# Fitting a helical minibinder to a MoaD/ThiS family protein

The site considered here, on a MoaD/ThiS family protein from Streptomyces, asks a binder to accommodate charged and nonpolar groups side by side. Its strands carry several arginines alongside aliphatic residues, and its loops add tyrosine, proline, threonine and glycine. All structures and outcomes described here come from computation rather than measurement.

Target sequence: MARVRIIVYPLTGGGGRRVRANGEILGRARSLGELLEFLRRAGLDPEDVDLRDPELFEWRGGGPDLWE

Starting design, 83 residues: SSEEERKKVDLIADSILGTVQEYAAQGDEAEVIKEVKEDVKYLPEYAGEMFNIFKEVFGTVDWKKDPEKFKEELRERFLKVIQ

Predicted starting complex, target first:
Amino acid sequence: MARVRIIVYPLTGGGGRRVRANGEILGRARSLGELLEFLRRAGLDPEDVDLRDPELFEWRGGGPDLWE
Amino acid sequence: SSEEERKKVDLIADSILGTVQEYAAQGDEAEVIKEVKEDVKYLPEYAGEMFNIFKEVFGTVDWKKDPEKFKEELRERFLKVIQ
């Protein structure tokens, strides 16, 4: 069963949160807005994603409100 | 293309630094190994060599004292692998 799964890693000492989509490294996001831009570039419509959908997002070390 | 691979190298090196900063500081070396193996699979044809480079750099550059040097050493050596 193929699934799109976004992993958002914990904040690190270098700042921001690493973001991976399946096997692709999207980059380090320093805000929710940067995360949404990564998703847009990866072909996801940010207005159609539910940030709290556990079938889509795996939030490690804090939810979508933690960027600092 | 070579430009696309270079961009992926940059992302891999930064992701490895993040993994080390998160898990090595807690002594969770098994998780570091697991996540770094996933990171290098972003360039699967070079994954084995990049993982070996990671192990060498992890043993020789103190990521706590100089995280940017750690990342740059990875990046420079990864770039030689993909040339």

Two binder helices meet the site. The first initially contacts target Pro10, Arg18, Ile25 and Arg28, and the second contacts target Tyr9, Arg20, Glu24, Ile25 and Arg60. Each variant is made from, and compared with, the best design so far, called the reference.

## The Ile25 strand and the Thr12 loop

Leu11Phe enlarges a first-helix leucine that rests against target Ile25. The variant is predicted to bind far worse. No reliable pose emerges, so a poor fit of the rigid ring is only an inference.

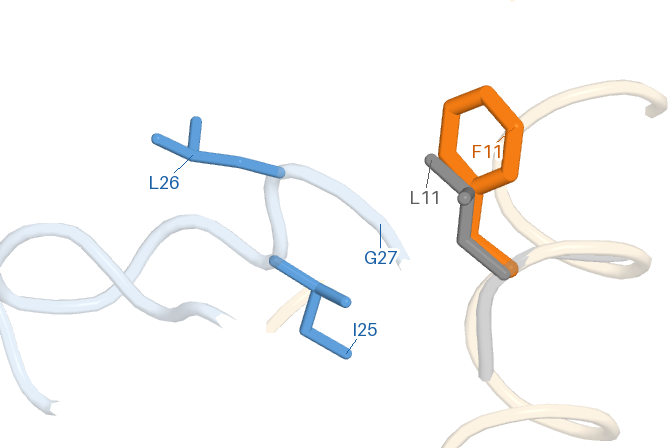
Leu11Phe is overlaid on the reference pose, with the old side chain gray, the new one orange and target Ile25, Leu26 and Gly27 blue. Here and below, any dashes link polar atoms that lie close in one sampled model; a bond that most other predictions lack is treated as absent in the text.

Gln21Ala shortens a first-helix residue that grazes target Thr12 and Gly13. Introducing it is expected to lower binding. The binder's placement becomes uncertain, suggesting that a side chain long enough to reach this loop is useful.

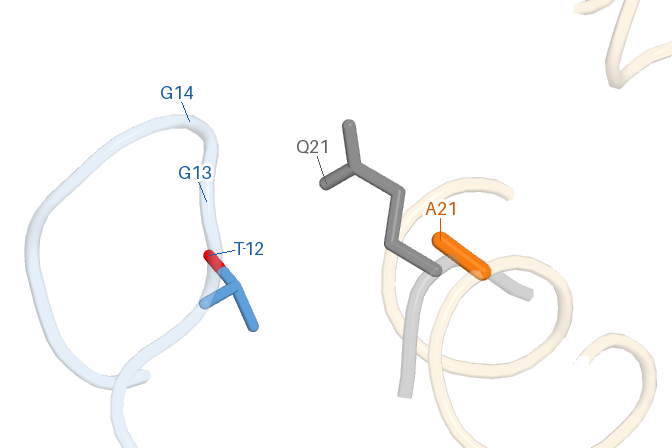
Gln21Ala is shown with target Thr12, Gly13 and Gly14.

Tyr42Leu replaces a second-helix ring lying against target Glu24 and Ile25. The mutation is modelled as affinity-reducing. No dependable complex results; leucine may lose the ring's packing while offering no polar interaction in return.

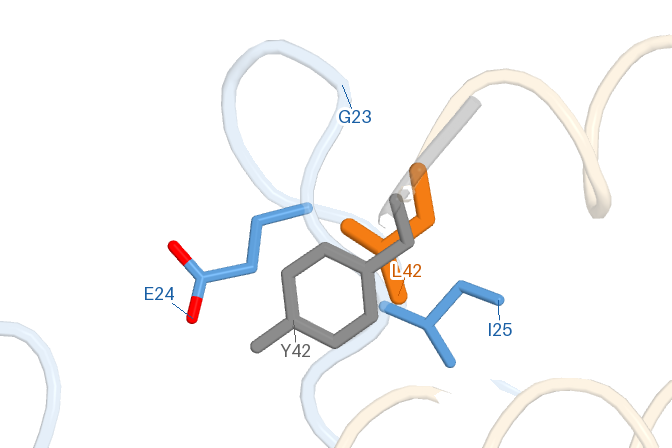
Tyr42Leu is shown with target Gly23, Glu24 and Ile25.

Asp14Glu adds a methylene to the first-helix acid that forms a salt bridge with target Arg28. This variant is predicted to bind far worse. Its pose is unresolved, and since the charge is unchanged, the carboxylate's position probably matters.

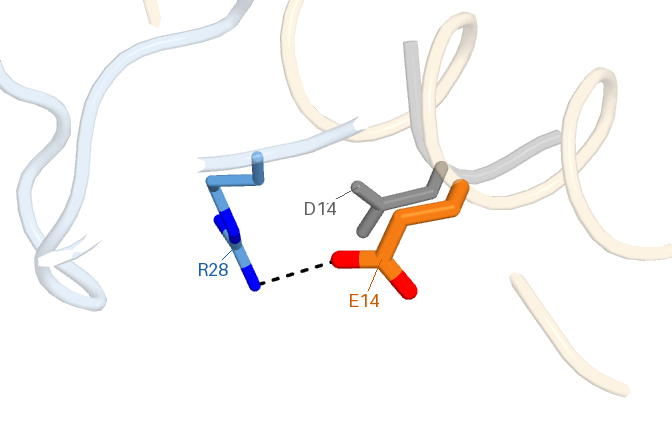
Asp14Glu is shown with target Arg28.

Ile12Glu puts an acid at a first-helix position in marginal contact with target Ile25. The change is expected to lower binding sharply. The binder cannot be placed reliably. So faint a contact hardly explains this, though a charge here might disturb the binder's own packing.

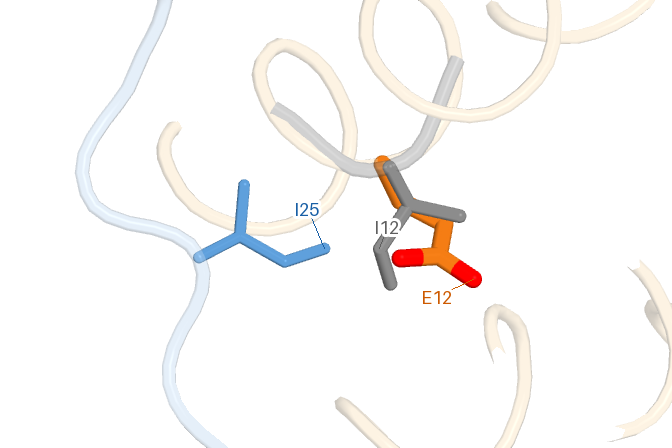
Ile12Glu is overlaid on the reference pose near target Ile25.

Tyr42Asn exchanges the ring against target Glu24 and Ile25 for a small amide. The prediction is affinity-enhancing, and this variant becomes the reference. Asn42 keeps both packing partners and adds hydrogen bonds to the backbone of target Gly23 and Ile25. These bonds, unavailable to a leucine side chain, probably outweigh the loosening of binder Leu11 from Ile25.

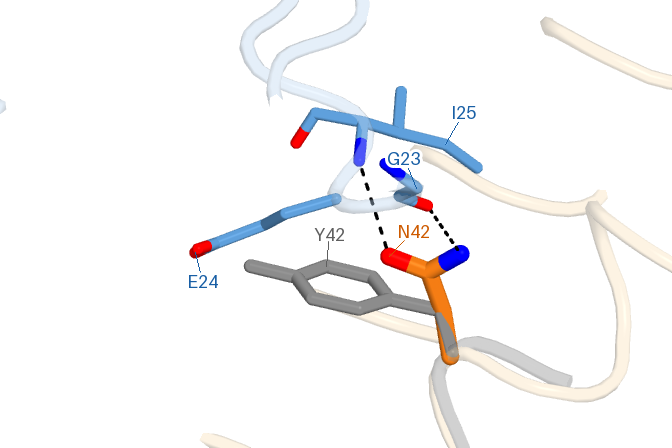
Tyr42Asn is shown with target Gly23, Glu24 and Ile25.

Leu11Arg places a positive charge where leucine now only brushes target Ile25 and Gly27. The variant is predicted to bind worse. Arg11 merely skims target Ile25 and Leu26, so its charge apparently finds no partner among these nonpolar residues.

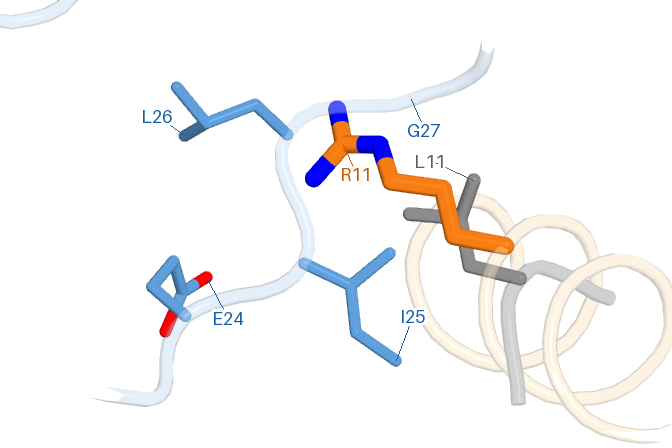
Leu11Arg is shown with target Glu24, Ile25, Leu26 and Gly27.

## The arginine-rich face and its borders

Glu22Arg reverses the charge of a first-helix residue that lies against target Pro10 and pairs with Arg18. Introducing it is expected to lower binding greatly. No trustworthy pose remains, plausibly because repulsion from Arg18 replaces attraction.

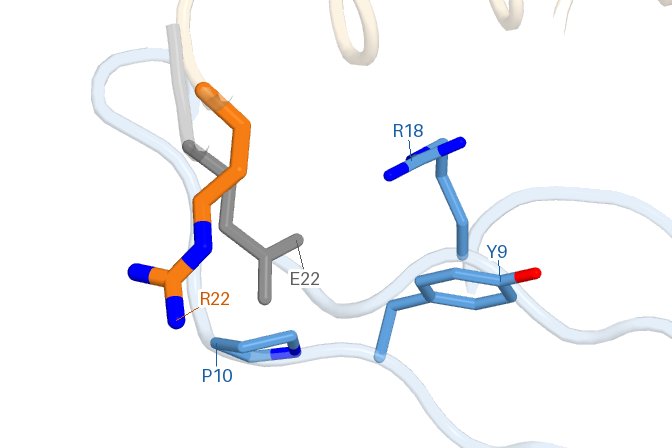
Glu22Arg is shown with target Tyr9, Pro10 and Arg18.

Leu11Phe recurs in the Asn42 background, where the leucine has only glancing contact with target Ile25 and Gly27. It is modelled as strongly affinity-reducing. The pose is again uncertain, suggesting that the ring fits poorly in either background.

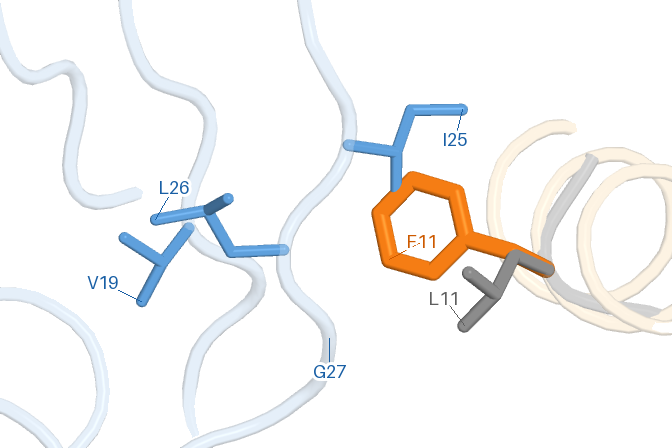
Leu11Phe is overlaid on the reference pose near target Val19, Ile25, Leu26 and Gly27.

Glu35Arg alters a second-helix acid that packs against and hydrogen-bonds to target Tyr9 while forming salt bridges with Arg20 and Arg60. The variant is predicted to bind far worse. It has no well-defined placement, consistent with repulsion by those arginines.

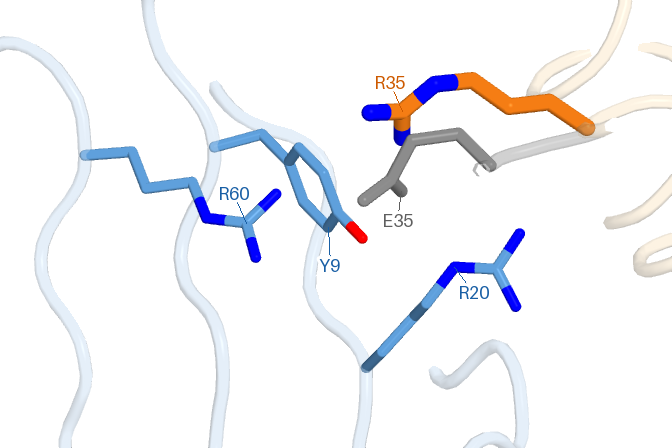
Glu35Arg is shown with target Tyr9, Arg20 and Arg60.

Glu22Gln neutralizes the acid that meets target Pro10 and Arg18. Introducing it is expected to raise binding, and it joins Asn42 in the reference. Gln22 stays against Pro10 and trades the salt bridge for a hydrogen bond to Arg18. Binder Gln21 gains a hydrogen bond to the target Gly13 backbone, and binder Glu35 gains a backbone hydrogen bond to target Arg20. Meanwhile, binder Ser15 loses its bond to Arg18, and Glu35 its packing against target Tyr9. A neutral polar partner apparently suffices here, and the benefit may come from the wider adjustment.

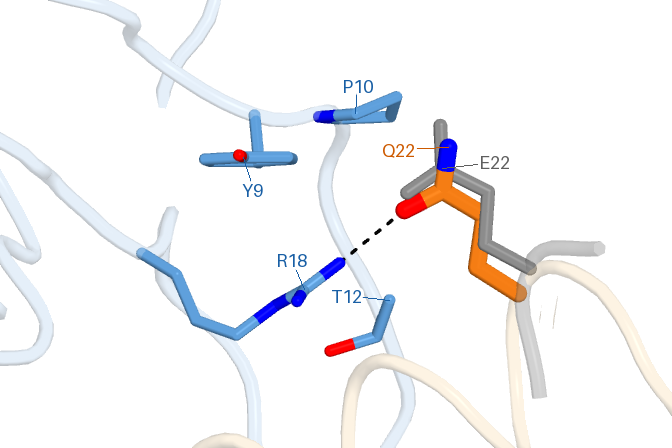
Glu22Gln is shown with target Tyr9, Pro10, Thr12 and Arg18.

Gly18Trp adds an indole where the first helix passes lightly over target Thr12, Arg18 and Arg28. The computed effect is strongly affinity-reducing. No credible pose is found, probably because the helix approaches too closely to admit such bulk.

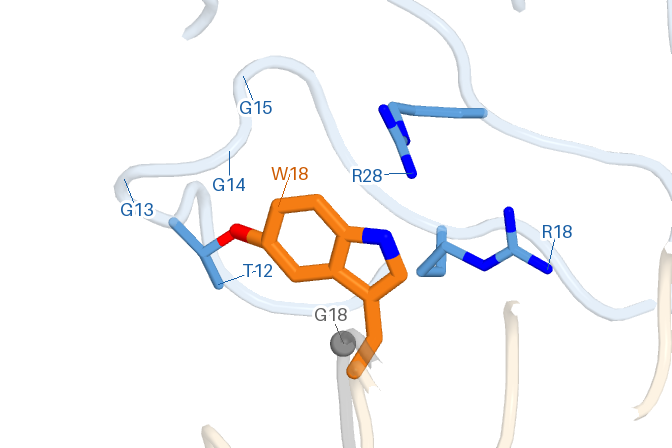
Gly18Trp is shown with target Thr12, Gly13, Gly14, Gly15, Arg18 and Arg28.

## The surface around Ile25, Arg20 and Arg60

Asn42Tyr restores the original ring in place of the amide bonded to the backbone of target Gly23 and Ile25. The variant is predicted to bind worse. Tyr42 packs against target Glu24 and Ile25 without those bonds. Binder Leu11 regains its packing with Ile25, but binder Asp39 loses its own, and the bonds recently gained by Gln21 and Glu35 disappear. The result supports a preference for backbone hydrogen bonding at position 42.

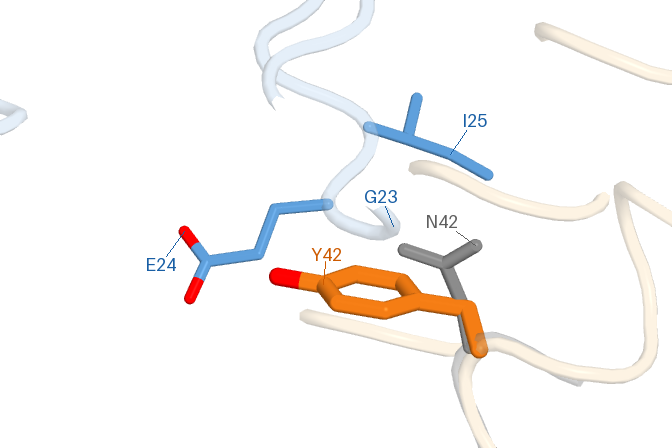
Asn42Tyr is shown with target Gly23, Glu24 and Ile25.

Tyr23Phe removes the hydroxyl from a first-helix residue that just reaches target Arg60. Introducing it is expected to leave binding about the same, and it is not retained. Phe23 makes no persistent target contact, so the hydroxyl probably contributes little.

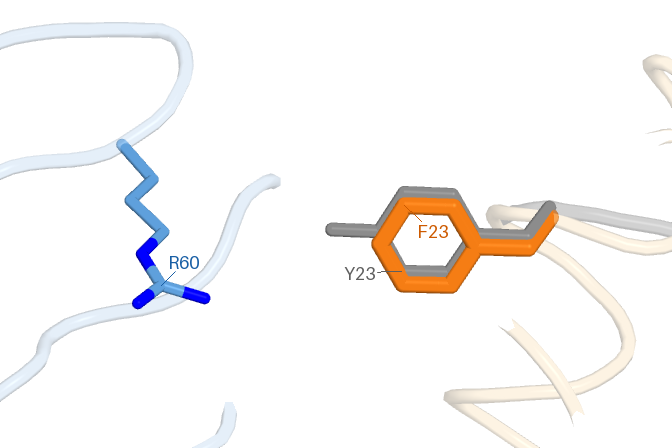
Tyr23Phe is shown with target Arg60.

Ser15His puts an imidazole on the first helix where serine sits against target Ile25. The prediction is strongly affinity-enhancing, and the mutation enters the reference. His15 packs against target Tyr9, Arg18 and Ile25, makes a backbone hydrogen bond to Arg18 and hydrogen-bonds to Arg20. Binder Leu11 also settles against target Leu26. The polar ring seems to fill space that serine leaves open, outweighing binder Glu35's loss of its bonds to Tyr9 and Arg20.

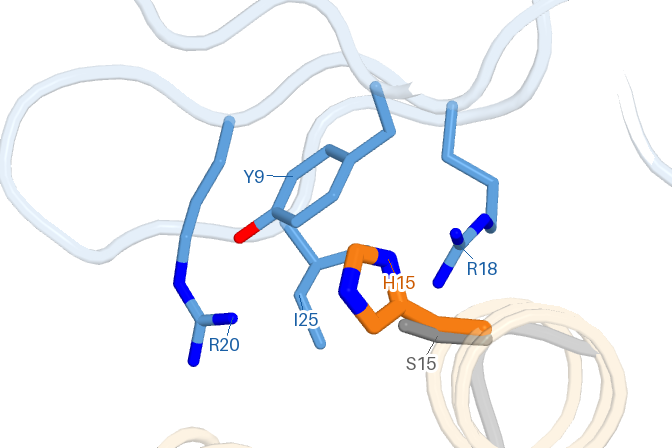
Ser15His is shown with target Tyr9, Arg18, Arg20 and Ile25.

Glu38Asp shortens a second-helix acid that makes a backbone hydrogen bond to target Arg20. The variant is predicted to bind about as well, and the reference stands. Asp38 keeps that bond and adds a salt bridge to Arg20, perhaps of little value because binder Asp39 already supplies one.

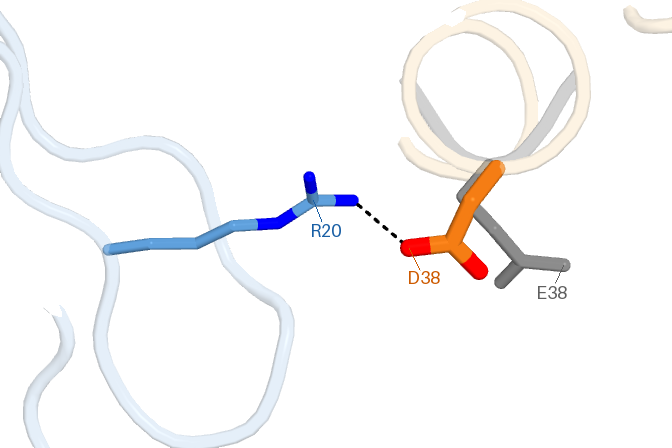
Glu38Asp is shown with target Arg20.

## Arg28 and the glycine-rich loop

Asp14Pro replaces the binder's salt-bridge partner for target Arg28 with a cyclic residue. Introducing it is expected to lower binding greatly. Pro14 makes only a backbone hydrogen bond to Arg28, while binder His15 and Gln21 lose their hydrogen bonds to target Arg18 and Gly13, respectively. Loss of the well-placed carboxylate is a likely cause, possibly compounded by helix distortion.

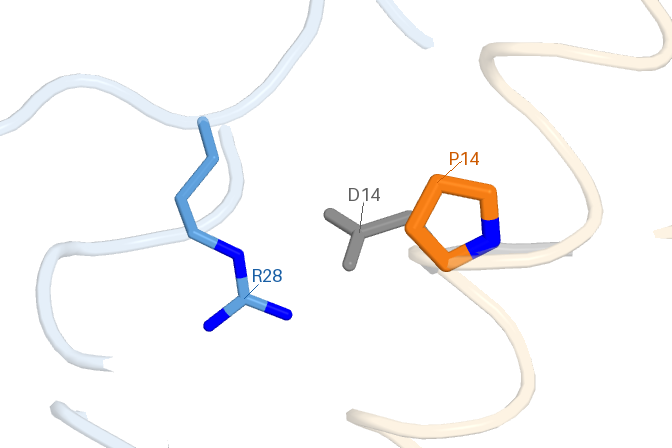
Asp14Pro is shown with target Arg28.

Gln21Leu removes an amide from the residue that rests on target Thr12 and bonds to the Gly13 backbone. The mutation is modelled as roughly affinity-neutral and is not carried forward. Leu21 keeps the packing without the bond. Together with the alanine result in an earlier background, this suggests that reach matters more than polarity.

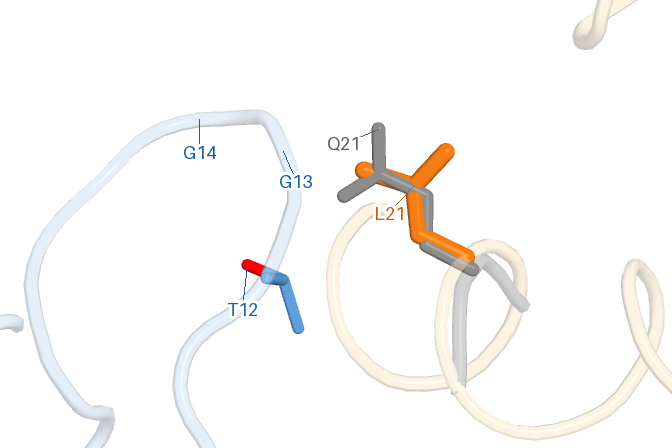
Gln21Leu is shown with target Thr12, Gly13 and Gly14.

## The interface as a whole

The best design combines Ser15His, Glu22Gln and Tyr42Asn. It is predicted to bind far better than the start, with a confidently modelled interface.

Final sequence: SSEEERKKVDLIADHILGTVQQYAAQGDEAEVIKEVKEDVKNLPEYAGEMFNIFKEVFGTVDWKKDPEKFKEELRERFLKVIQ

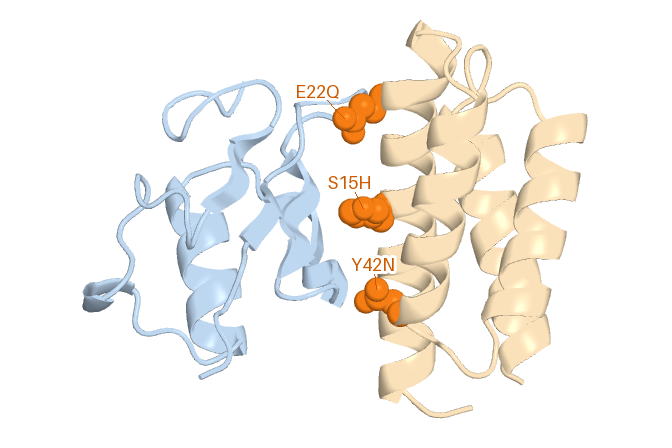
The final complex shows the target in pale blue and the binder in pale orange, with the changed side chains as orange spheres.

On the binder's first helix, the predictions favor a short acid at 14 for target Arg28, a polar ring at 15 spanning target Tyr9, Arg18, Arg20 and Ile25, and a neutral amide at 22 for target Pro10 and Arg18. Leucine is preferred at 11, and either glutamine or leucine at 21 reaches target Thr12. On the second helix, they favor asparagine at 42, bonded to the target backbone. Binder Thr19 and Asp39 engage target Arg18 and Arg20, respectively, but are never varied, while either acid serves at 38.

The predictions disfavor arginine at binder positions 11, 22 and 35, aromatic bulk at 11 and 18, an acid at 12, glutamate or proline at 14, alanine at 21 and leucine at 42. Despite the target's many arginines, they favor well-placed packing and hydrogen bonds over simply accumulating salt bridges.